Mutational analysis of an antibody Fv modelled against a bacterial DUF7660 protein

The surface that the antibody covers on its target, a bacterial DUF7660 domain-containing protein, is mostly helical, with a few contributions from loops. Acidic side chains are plentiful there, interspersed with aromatic and aliphatic ones. All structures and binding outcomes described here are computed, and none has been measured.

The target sequence is: MNKDHDSYHLDKAIDAISSHIELAIFIQKLRQNLIDDPNGWENINLADFLDALASWTEDMDGYYKNTDQVDRLAQPDWKTFAEMLMAARIYE

The starting Fv is: VH: EVQLQESGTELVKPGASVKISCKASGYSFSLSLSHWVKQRPEQGLEWIGYIDFSNGNTKYNEKFKVKATLTADQSSSTAYMQLNSLTSEDSAVYFCKRIHKWKIFINYWGQGTTLTVSS VL: DIELTQSPSSLSASLGGKVTITCKASQDIRNYLGWYQHKPGKGPRLLIHYTNKPAPGIPSRFRGSGSGRDYSFSISNLEGGDIATYYCLQSYSGDTFGGGTKLEIK

A model of the two together, with the target as the first chain:
């Protein structure tokens, strides 16, 4: 019954990332989310995760278009890495 | 599967306001964006704006900044568009589109809301 | 506001043929240009995003190209199911649709 938006908490955590330290903390939260809620992930093994990461990175212009953040495509930052990892959980 | 249900067809008087709703059912992604599009037969499609359910951020086409107000209720998975000071130019079909935040090609369209403004 | 001038406004072509639609922006839109197919009673369907990238499941006979202010879209090996109105959409600053191109197949 506690499937009520662990991904929502992760999404909110991305907003707080402004440094490599906060990115590392986010990555640990992502790891814990996999342990606590594996059914929320579509890409559980490393090979599938890396494939999804590559695919989303190729398609990421769509994300910045959809969220009106088009300048971020040319200017990646620490938050960009968290977004890529977050998407790779479930992208195909 | 996700279904978007828009509010029904509206017939309204000039000068009034209307609030169109767009409710998602069967969804598994509460983190989403709602875009709104206006369709008139001879004018084609016009983008109105969007709202992000996760943070409440909005963006409007400048043409619609005064005309439209977008809101969202994440708990009911419903997006709203209020159109103010209606004129005959506002008569159109209004579509909502819901986009999954991370699966950027996963999107759904509502059935459209026909608005007729007549005296 | 960014304006898109889409040409032509209508086309007629034969099954198996090829058509080309162009879209010119009022300013540089940095490749943030998509192509949509719109059929009556349905929502618009994304075909091409970011100038030349097919959306998932879109056949290779749909192609986009361009840069800066000048973009084009083609459909080859036309099928009856391609009868629709096609729109370009810029997403660099807000969203602006082109005027549309109505495609008929004879």
């Amino acid at each position: 019954m506690n499937k009520d938006h662990d991904s929502y908490h992760l999404d909110k955590a991305i907003d707080a990332i402004s440094s490599h330290i906060e990115l590392a903390i986010f990555i640990q939260k992502l790891r814990q989310n996999l342990i606590d809620d594996p059914n929320g992930w579509e890409n559980i093994n490393l090979a599938d995760f890396l494939d999804a990461l590559a695919s989303w990175t190729e398609d990421m212009d769509g994300y910045y278009k959809n969220t009106d953040q088009v300048d971020r495509l040319a200017q990646p930052d620490w938050k960009t890495f968290a977004e890529m990892l977050m998407a790779a959980r479930i992208y195909e | 599967e996700v279904q978007l249900q828009e509010s029904g067809t509206e017939l309204v008087k000039p000068g009034a306001s209307v609030k169109i709703s767009c409710k998602a059912s069967g969804y598994s992604f509460s983190l989403s964006l709602s875009h709104w599009v206006k369709q008139r037969p001879e004018q084609g499609l016009e983008w109105i704006g969007y709202i992000d359910f996760s943070n409440g951020n909005t963006k409007y086409n400048e043409k619609f900044k005064v005309k439209a107000t977008l809101t969202a209720d994440q708990s009911s998975s419903t997006a709203y568009m209020q159109l103010n000071s209606l004129t005959s130019e506002d008569s159109a079909v209004y579509f909502c589109k819901r986009i999954h935040k991370w699966k950027i090609f996963i999107n759904y369209w509502g059935q459209g809301t026909t608005l007729t403004v007549s005296s | 506001d960014i304006e898109l001038t889409q040409s032509p406004s209508s086309l007629s072509a034969s099954l198996g043929g090829k058509v080309t639609i162009t879209c010119k922006a009022s300013q540089d839109i940095r490749n943030y240009l998509g192509w949509y197919q719109h059929k009556p009673g349905k929502g618009p369907r994304l075909l091409i995003h970011y100038t030349n990238k097919p959306a998932p499941g879109i056949p290779s006979r749909f192609r986009g190209s361009g840069s800066g202010r000048d973009y084009s879209f083609s459909i080859s090996n036309l099928e009856g199911g391609d009868i629709a109105t096609y729109y370009c959409l810029q997403s660099y600053s807000g969203d602006t649709f082109g005027g549309g191109t109505k495609l008929e197949i004879k």

Numbering runs sequentially along each chain and follows no antibody scheme. Binder residues are marked VH or VL. Each mutant is made from, and compared with, the best design so far, termed the incumbent.

The mutation VH Y50N replaces a CDR-H2 tyrosine that rests against target Thr67 and hydrogen bonds to its backbone. In this mutant, the interaction with the target is predicted to be preserved, and the incumbent stays. VH Asn50 makes no lasting contact, and the VL contacts with target Val70 and Leu73 thin somewhat. The tyrosine's hold on Thr67 therefore appears dispensable.

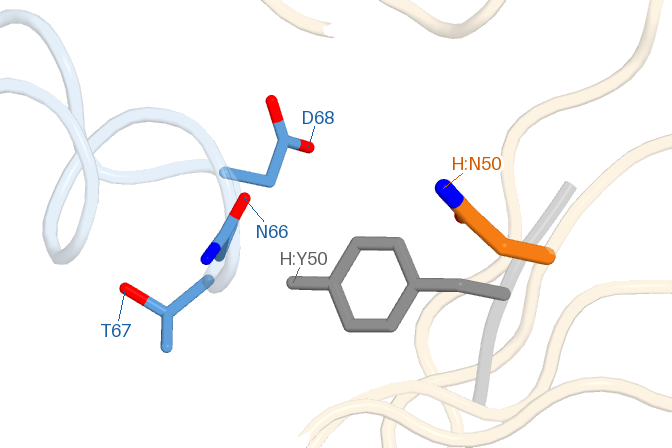
VH Y50N near target Asn66, Thr67 and Asp68, with the old side chain in gray, the new one in orange and target residues in blue. The close-ups each come from a single predicted structure, whose polar contacts are dashed; the text goes by what most predictions agree on, which may be fewer bonds.

VH W102Y + VL S91V alters both CDR3 loops. VH Trp102 lies among target Ile14, Trp56, Tyr63, Glu83, Met86 and Ala87, hydrogen bonding to Asp11 and, through its backbone, to Trp56. VL Ser91 touches target Lys65. This mutant is a weaker predicted hit than the incumbent and is set aside. VH Tyr102 retains most of the tryptophan's partners, though not Ile14, while VL Val91 trades Lys65 for a backbone hydrogen bond to target Asn66. The Fv shifts, engaging target Asp4 through VH Ser30 and losing the VH Leu33 contacts with target Asn66 and Thr67. The displacement may be the cost, but either mutation could cause it.

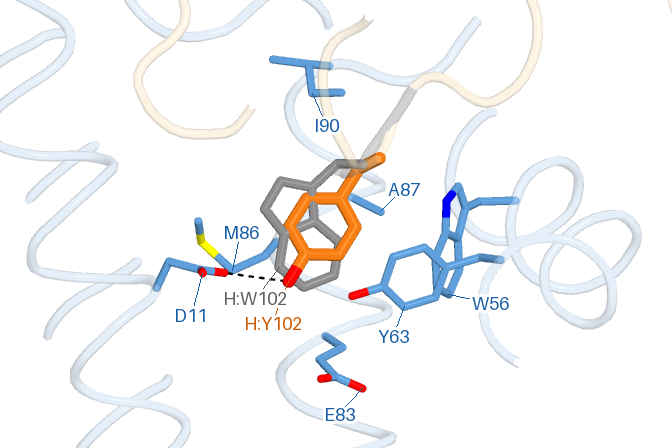
VH W102Y with target Asp11, Trp56, Tyr63, Glu83, Met86, Ala87 and Ile90.

VL Y32M removes a CDR-L1 ring that covers target Val70 and Leu73 and hydrogen bonds to the Val70 backbone. No effect on affinity is expected, and the mutation is not retained. VL Met32 touches only Val70, suggesting that a flexible hydrophobic side chain suffices and that the hydroxyl contributes little.

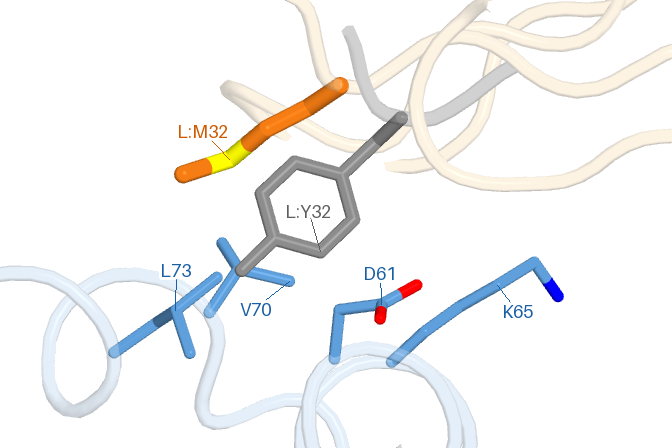
VL Y32M with target Asp61, Lys65, Val70 and Leu73.

VH W102A truncates the tryptophan lodged among target Trp56, Tyr63, Met86 and their neighbours. The modelled interaction is weakened, so the incumbent stands. VH Ala102 keeps only the backbone hydrogen bond to Trp56, and VH Leu33 and Tyr50 also lose contacts with target Thr67. A methyl group presumably leaves this largely hydrophobic pocket empty, and it cannot hydrogen bond to target Asp11.

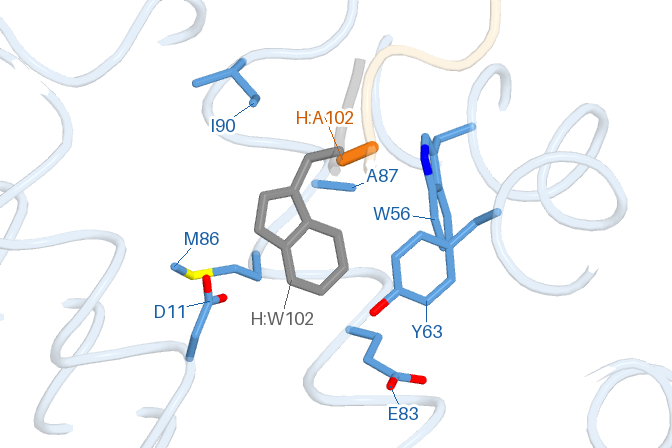
VH W102A with target Asp11, Trp56, Tyr63, Glu83, Met86, Ala87 and Ile90.

VH L31K + I104T exchanges aliphatic residues for polar ones. VH Leu31, in CDR-H1, lies against target Ser7, Tyr8 and Asp11, and VH Ile104, in CDR-H3, against Asp59, Gly62 and Tyr63. The mutant is computed to be a weaker hit and is discarded. VH Lys31 forms a salt bridge with Asp11, but VH Lys101 loses its own, so one ion pair merely replaces another. VH Thr104 gives up Asp59 and makes a backbone hydrogen bond to target Asn66. Reduced nonpolar packing is a plausible cause, although it cannot be assigned to either site.

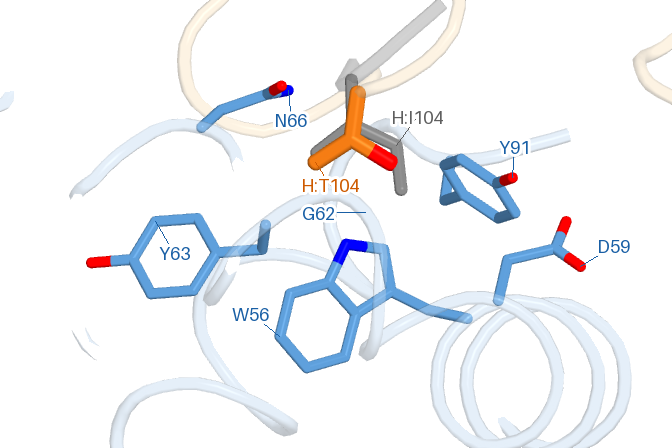
VH I104T with target Trp56, Asp59, Gly62, Tyr63, Asn66 and Tyr91.

VH I104F + VL G94S enlarges the same isoleucine over target Gly62 and Tyr63, along with a CDR-L3 glycine that only grazes target Asp68. The predicted effect on affinity is detrimental, and neither mutation is kept. VH Phe104 extends to target Trp56 and Tyr91, while VL Ser94 remains marginal. However, VH Phe105 loses target Asp59, and VH Lys59 loses its salt bridge with Asp68. The ring may win its contacts by crowding its neighbours, though a cost from the serine cannot be excluded.

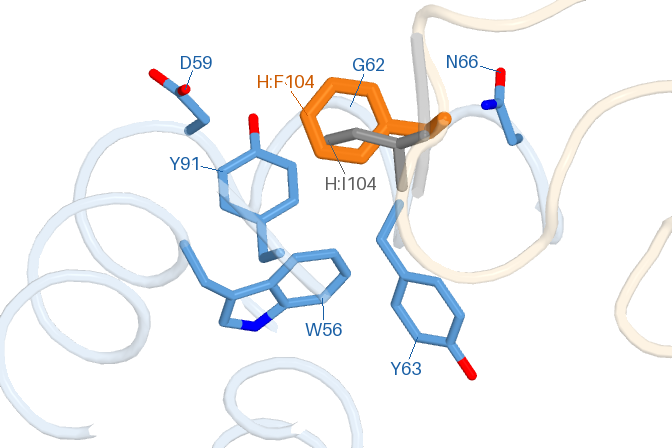
VH I104F with target Trp56, Asp59, Gly62, Tyr63, Asn66 and Tyr91.

VH S30N changes a CDR-H1 serine with no persistent target contact. The interaction is preserved in the prediction, leaving the incumbent in place. VH Asn30 is equally unengaged, as might be expected at the rim of an interface. The salt bridge from VH Lys59 to target Asp68 lapses without evident penalty.

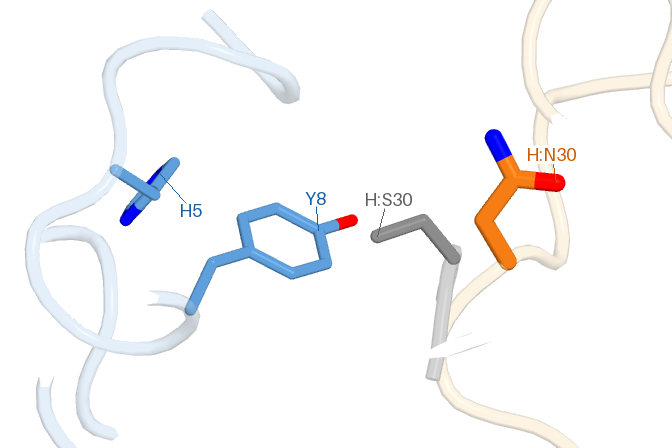
VH S30N near target His5 and Tyr8.

VH I104G strips away the side chain that contacts target Asp59, Gly62 and Tyr63. The result is a far weaker predicted hit, which is rejected. No reliable binding orientation emerges, so new contacts cannot be described. Glycine probably both removes the packing against this helix and loosens CDR-H3, and the single mutation shows how much the model depends on this position.

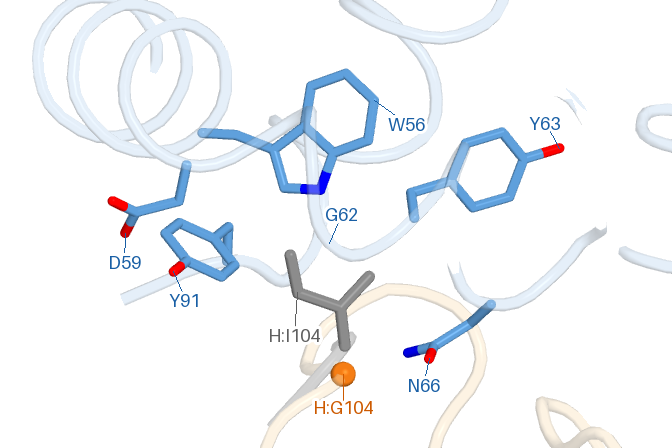
VH I104G with target Trp56, Asp59, Gly62, Tyr63, Asn66 and Tyr91.

VH W102N + VL Y92V replaces the tryptophan in the pocket lined by target Tyr63 and Met86, together with a CDR-L3 tyrosine that leans on target Val70. The expected effect on affinity is severely detrimental, and the incumbent is unchanged. The Fv cannot be placed on the target with confidence. A small polar amide is likely a poor match for the pocket, consistent with the alanine result, but the loss of the VL ring may also contribute.

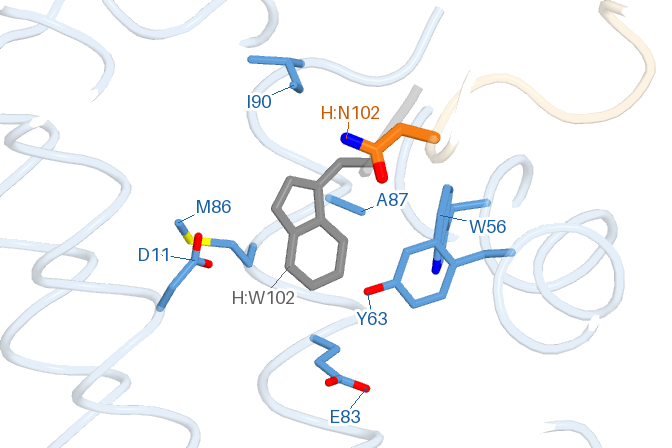
VH W102N with target Asp11, Trp56, Tyr63, Glu83, Met86, Ala87 and Ile90.

VH K103D reverses the charge of a CDR-H3 lysine that pairs with target Glu42 and lies against Ile90. The computed interaction is greatly weakened, and the lysine stays. Again the complex has no dependable geometry. Aspartate would bring negative charge toward Glu42 and nearby target Glu92, and it lacks the long aliphatic stem that lysine offers to Ile90.

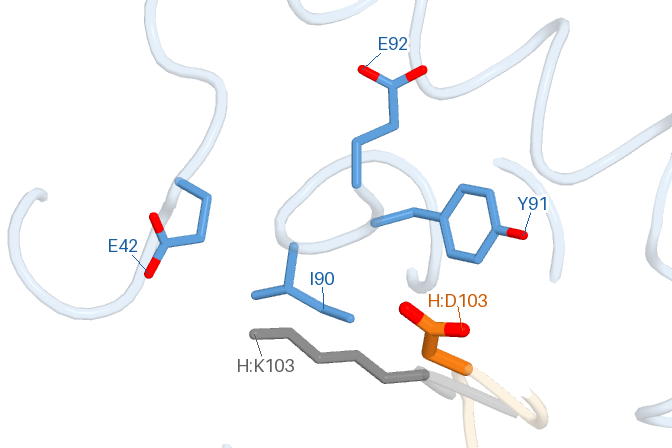
VH K103D with target Glu42, Ile90, Tyr91 and Glu92.

VH S30T adds a methyl group to the unengaged CDR-H1 serine. The mutant is predicted to be a hit comparable to the incumbent and does not replace it. VH Thr30 hydrogen bonds to the backbone of target Asp4, while the VH Lys59 salt bridge again lapses. An exposed hydrogen bond competes with water, which may explain the lack of net gain.

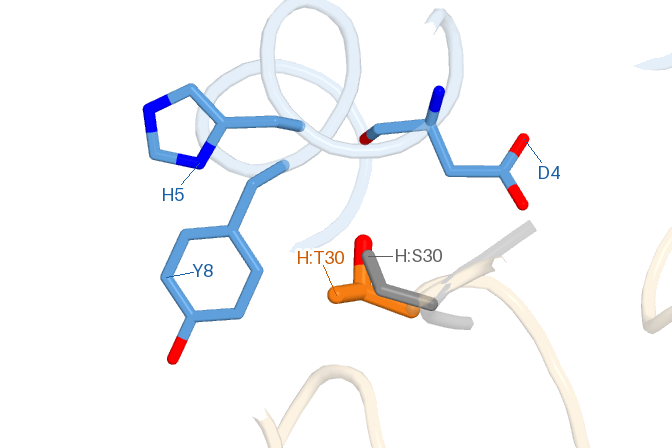
VH S30T with target Asp4, His5 and Tyr8.

VH F105V + VL Y32F shrinks a CDR-H3 phenylalanine that contacts target Asp59 and removes the hydroxyl from the tyrosine over target Val70 and Leu73. The predicted effect on affinity is strongly detrimental, and the pair is dropped. VH Val105 falls out of contact, and VL His49 loses its hydrogen bond to target Asp61. VL Phe32 forgoes the hydrogen bond to Val70 but adds contacts with target Asp61 and Lys65. Since methionine is tolerated at VL position 32, the valine is the likelier cause, although it is not tested alone.

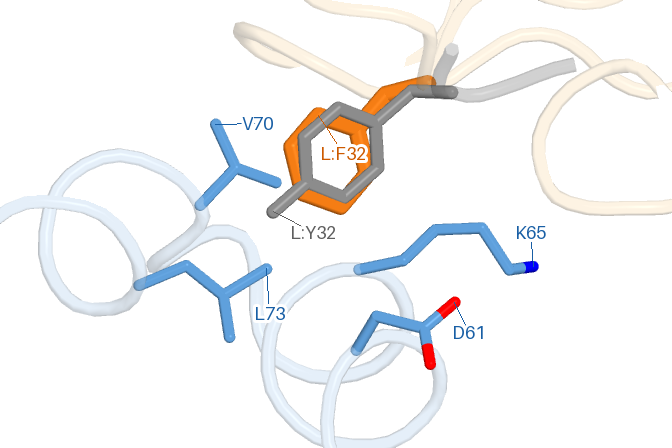
VL Y32F with target Asp61, Lys65, Val70 and Leu73.

VH W102Y + VL Y32W exchanges ring types between the pocket residue near target Tyr63 and the residue covering target Val70 and Leu73. The interaction is predicted to be strengthened, and this mutant becomes the incumbent. VH Tyr102 preserves the hydrogen bonds to target Asp11 and Trp56 and contacts Tyr63, Met86 and Ala87. VL Trp32 spans target Asp61, Lys65, Val70 and Leu73. Its broad indole may supply the gain, but phenylalanine reaches the same residues in a much poorer mutant, so the contacts alone do not settle the matter. VH W102Y has now appeared in both a losing and a winning pair, and neither mutation can take sole credit.

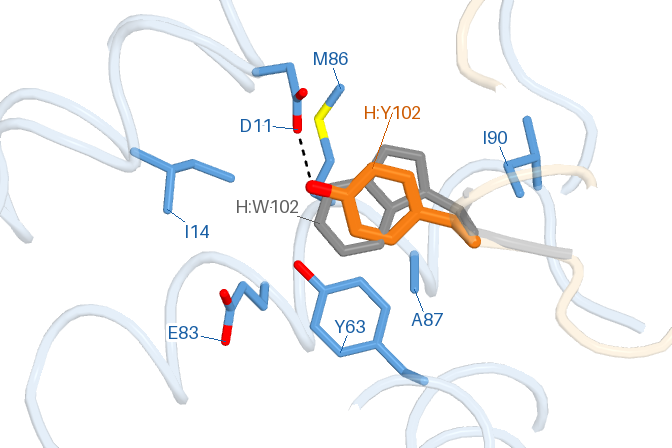
VH W102Y with target Asp11, Ile14, Tyr63, Glu83, Met86, Ala87 and Ile90.

VH S54G, made on this new incumbent, removes a CDR-H2 side chain that touches target Tyr8 and hydrogen bonds to Asp11. The mutant is a stronger predicted hit and is carried forward as the incumbent. VH Gly54 merely brushes Tyr8, while VH Lys59 regains a salt bridge with target Asp68 that the preceding incumbent lacks. That bridge has come and gone with little consequence, so the contacts do not readily explain the improvement. Glycine may let the loop settle more comfortably against the helix.

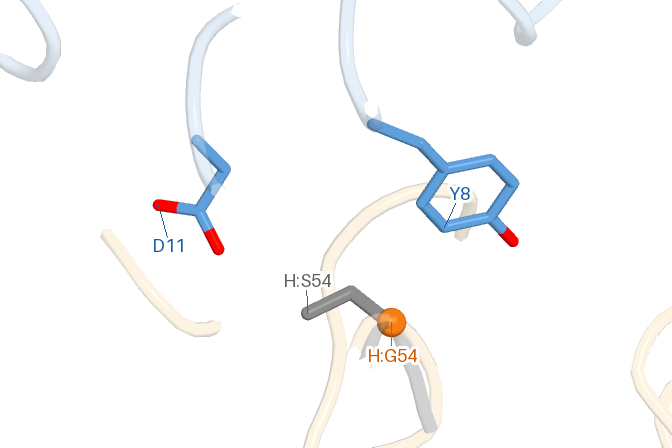
VH S54G with target Tyr8 and Asp11.

VH N55K + K59R changes an asparagine at the very edge of contact with target Asp15 and the lysine paired with target Asp68. No effect on affinity is expected, and the incumbent is retained. VH Lys55 forms salt bridges with target Asp11 and Asp15 and also touches Lys12. VH Arg59 keeps the bridge to Asp68 and hydrogen bonds to its backbone. The cost of desolvating these charges, and the proximity of Lys12, may offset the new attractions.

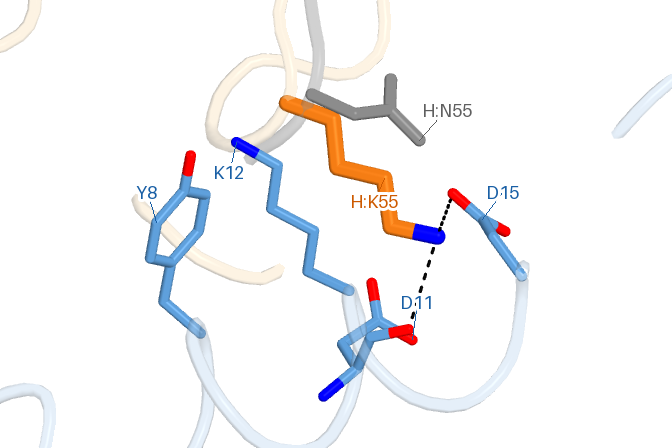
VH N55K with target Tyr8, Asp11, Lys12 and Asp15.

The best design overall thus carries VH S54G + W102Y and VL Y32W. Its interface is modelled with confidence, and it is predicted to bind far better than the starting Fv.

Its sequence is: VH: EVQLQESGTELVKPGASVKISCKASGYSFSLSLSHWVKQRPEQGLEWIGYIDFGNGNTKYNEKFKVKATLTADQSSSTAYMQLNSLTSEDSAVYFCKRIHKYKIFINYWGQGTTLTVSS VL: DIELTQSPSSLSASLGGKVTITCKASQDIRNWLGWYQHKPGKGPRLLIHYTNKPAPGIPSRFRGSGSGRDYSFSISNLEGGDIATYYCLQSYSGDTFGGGTKLEIK

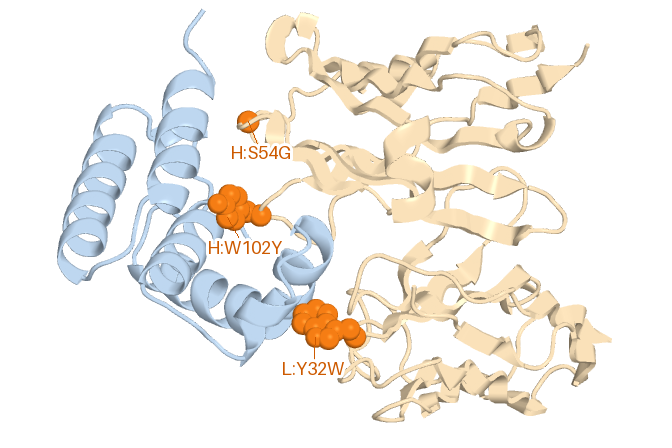
The whole final complex, with the target in pale blue, the binder in pale orange and the side chains that differ from the start as orange spheres.

The predictions favor an interface carried by CDR-H3. At VH position 102 they favor an aromatic ring that contacts target Tyr63, Met86 and Ala87 while hydrogen bonding to Asp11. They favor lysine at VH 103 for target Glu42 and Ile90, isoleucine at VH 104 against Gly62 and Tyr63, and probably phenylalanine at VH 105 beside Asp59. Around this core, the best model has glycine at VH 54 and tryptophan at VL 32, the latter adopted together with VH Tyr102. It also retains VH Lys101 against target Asp11, and VL His49 and Lys53 against Asp61, none of which is tested directly. VH positions 30 and 50 tolerate the substitutions tried, and extra peripheral salt bridges bring no computed gain. The changes most clearly disfavored are a small side chain in the pocket at VH 102, glycine at VH 104, and a negative charge at VH 103 facing this acidic surface.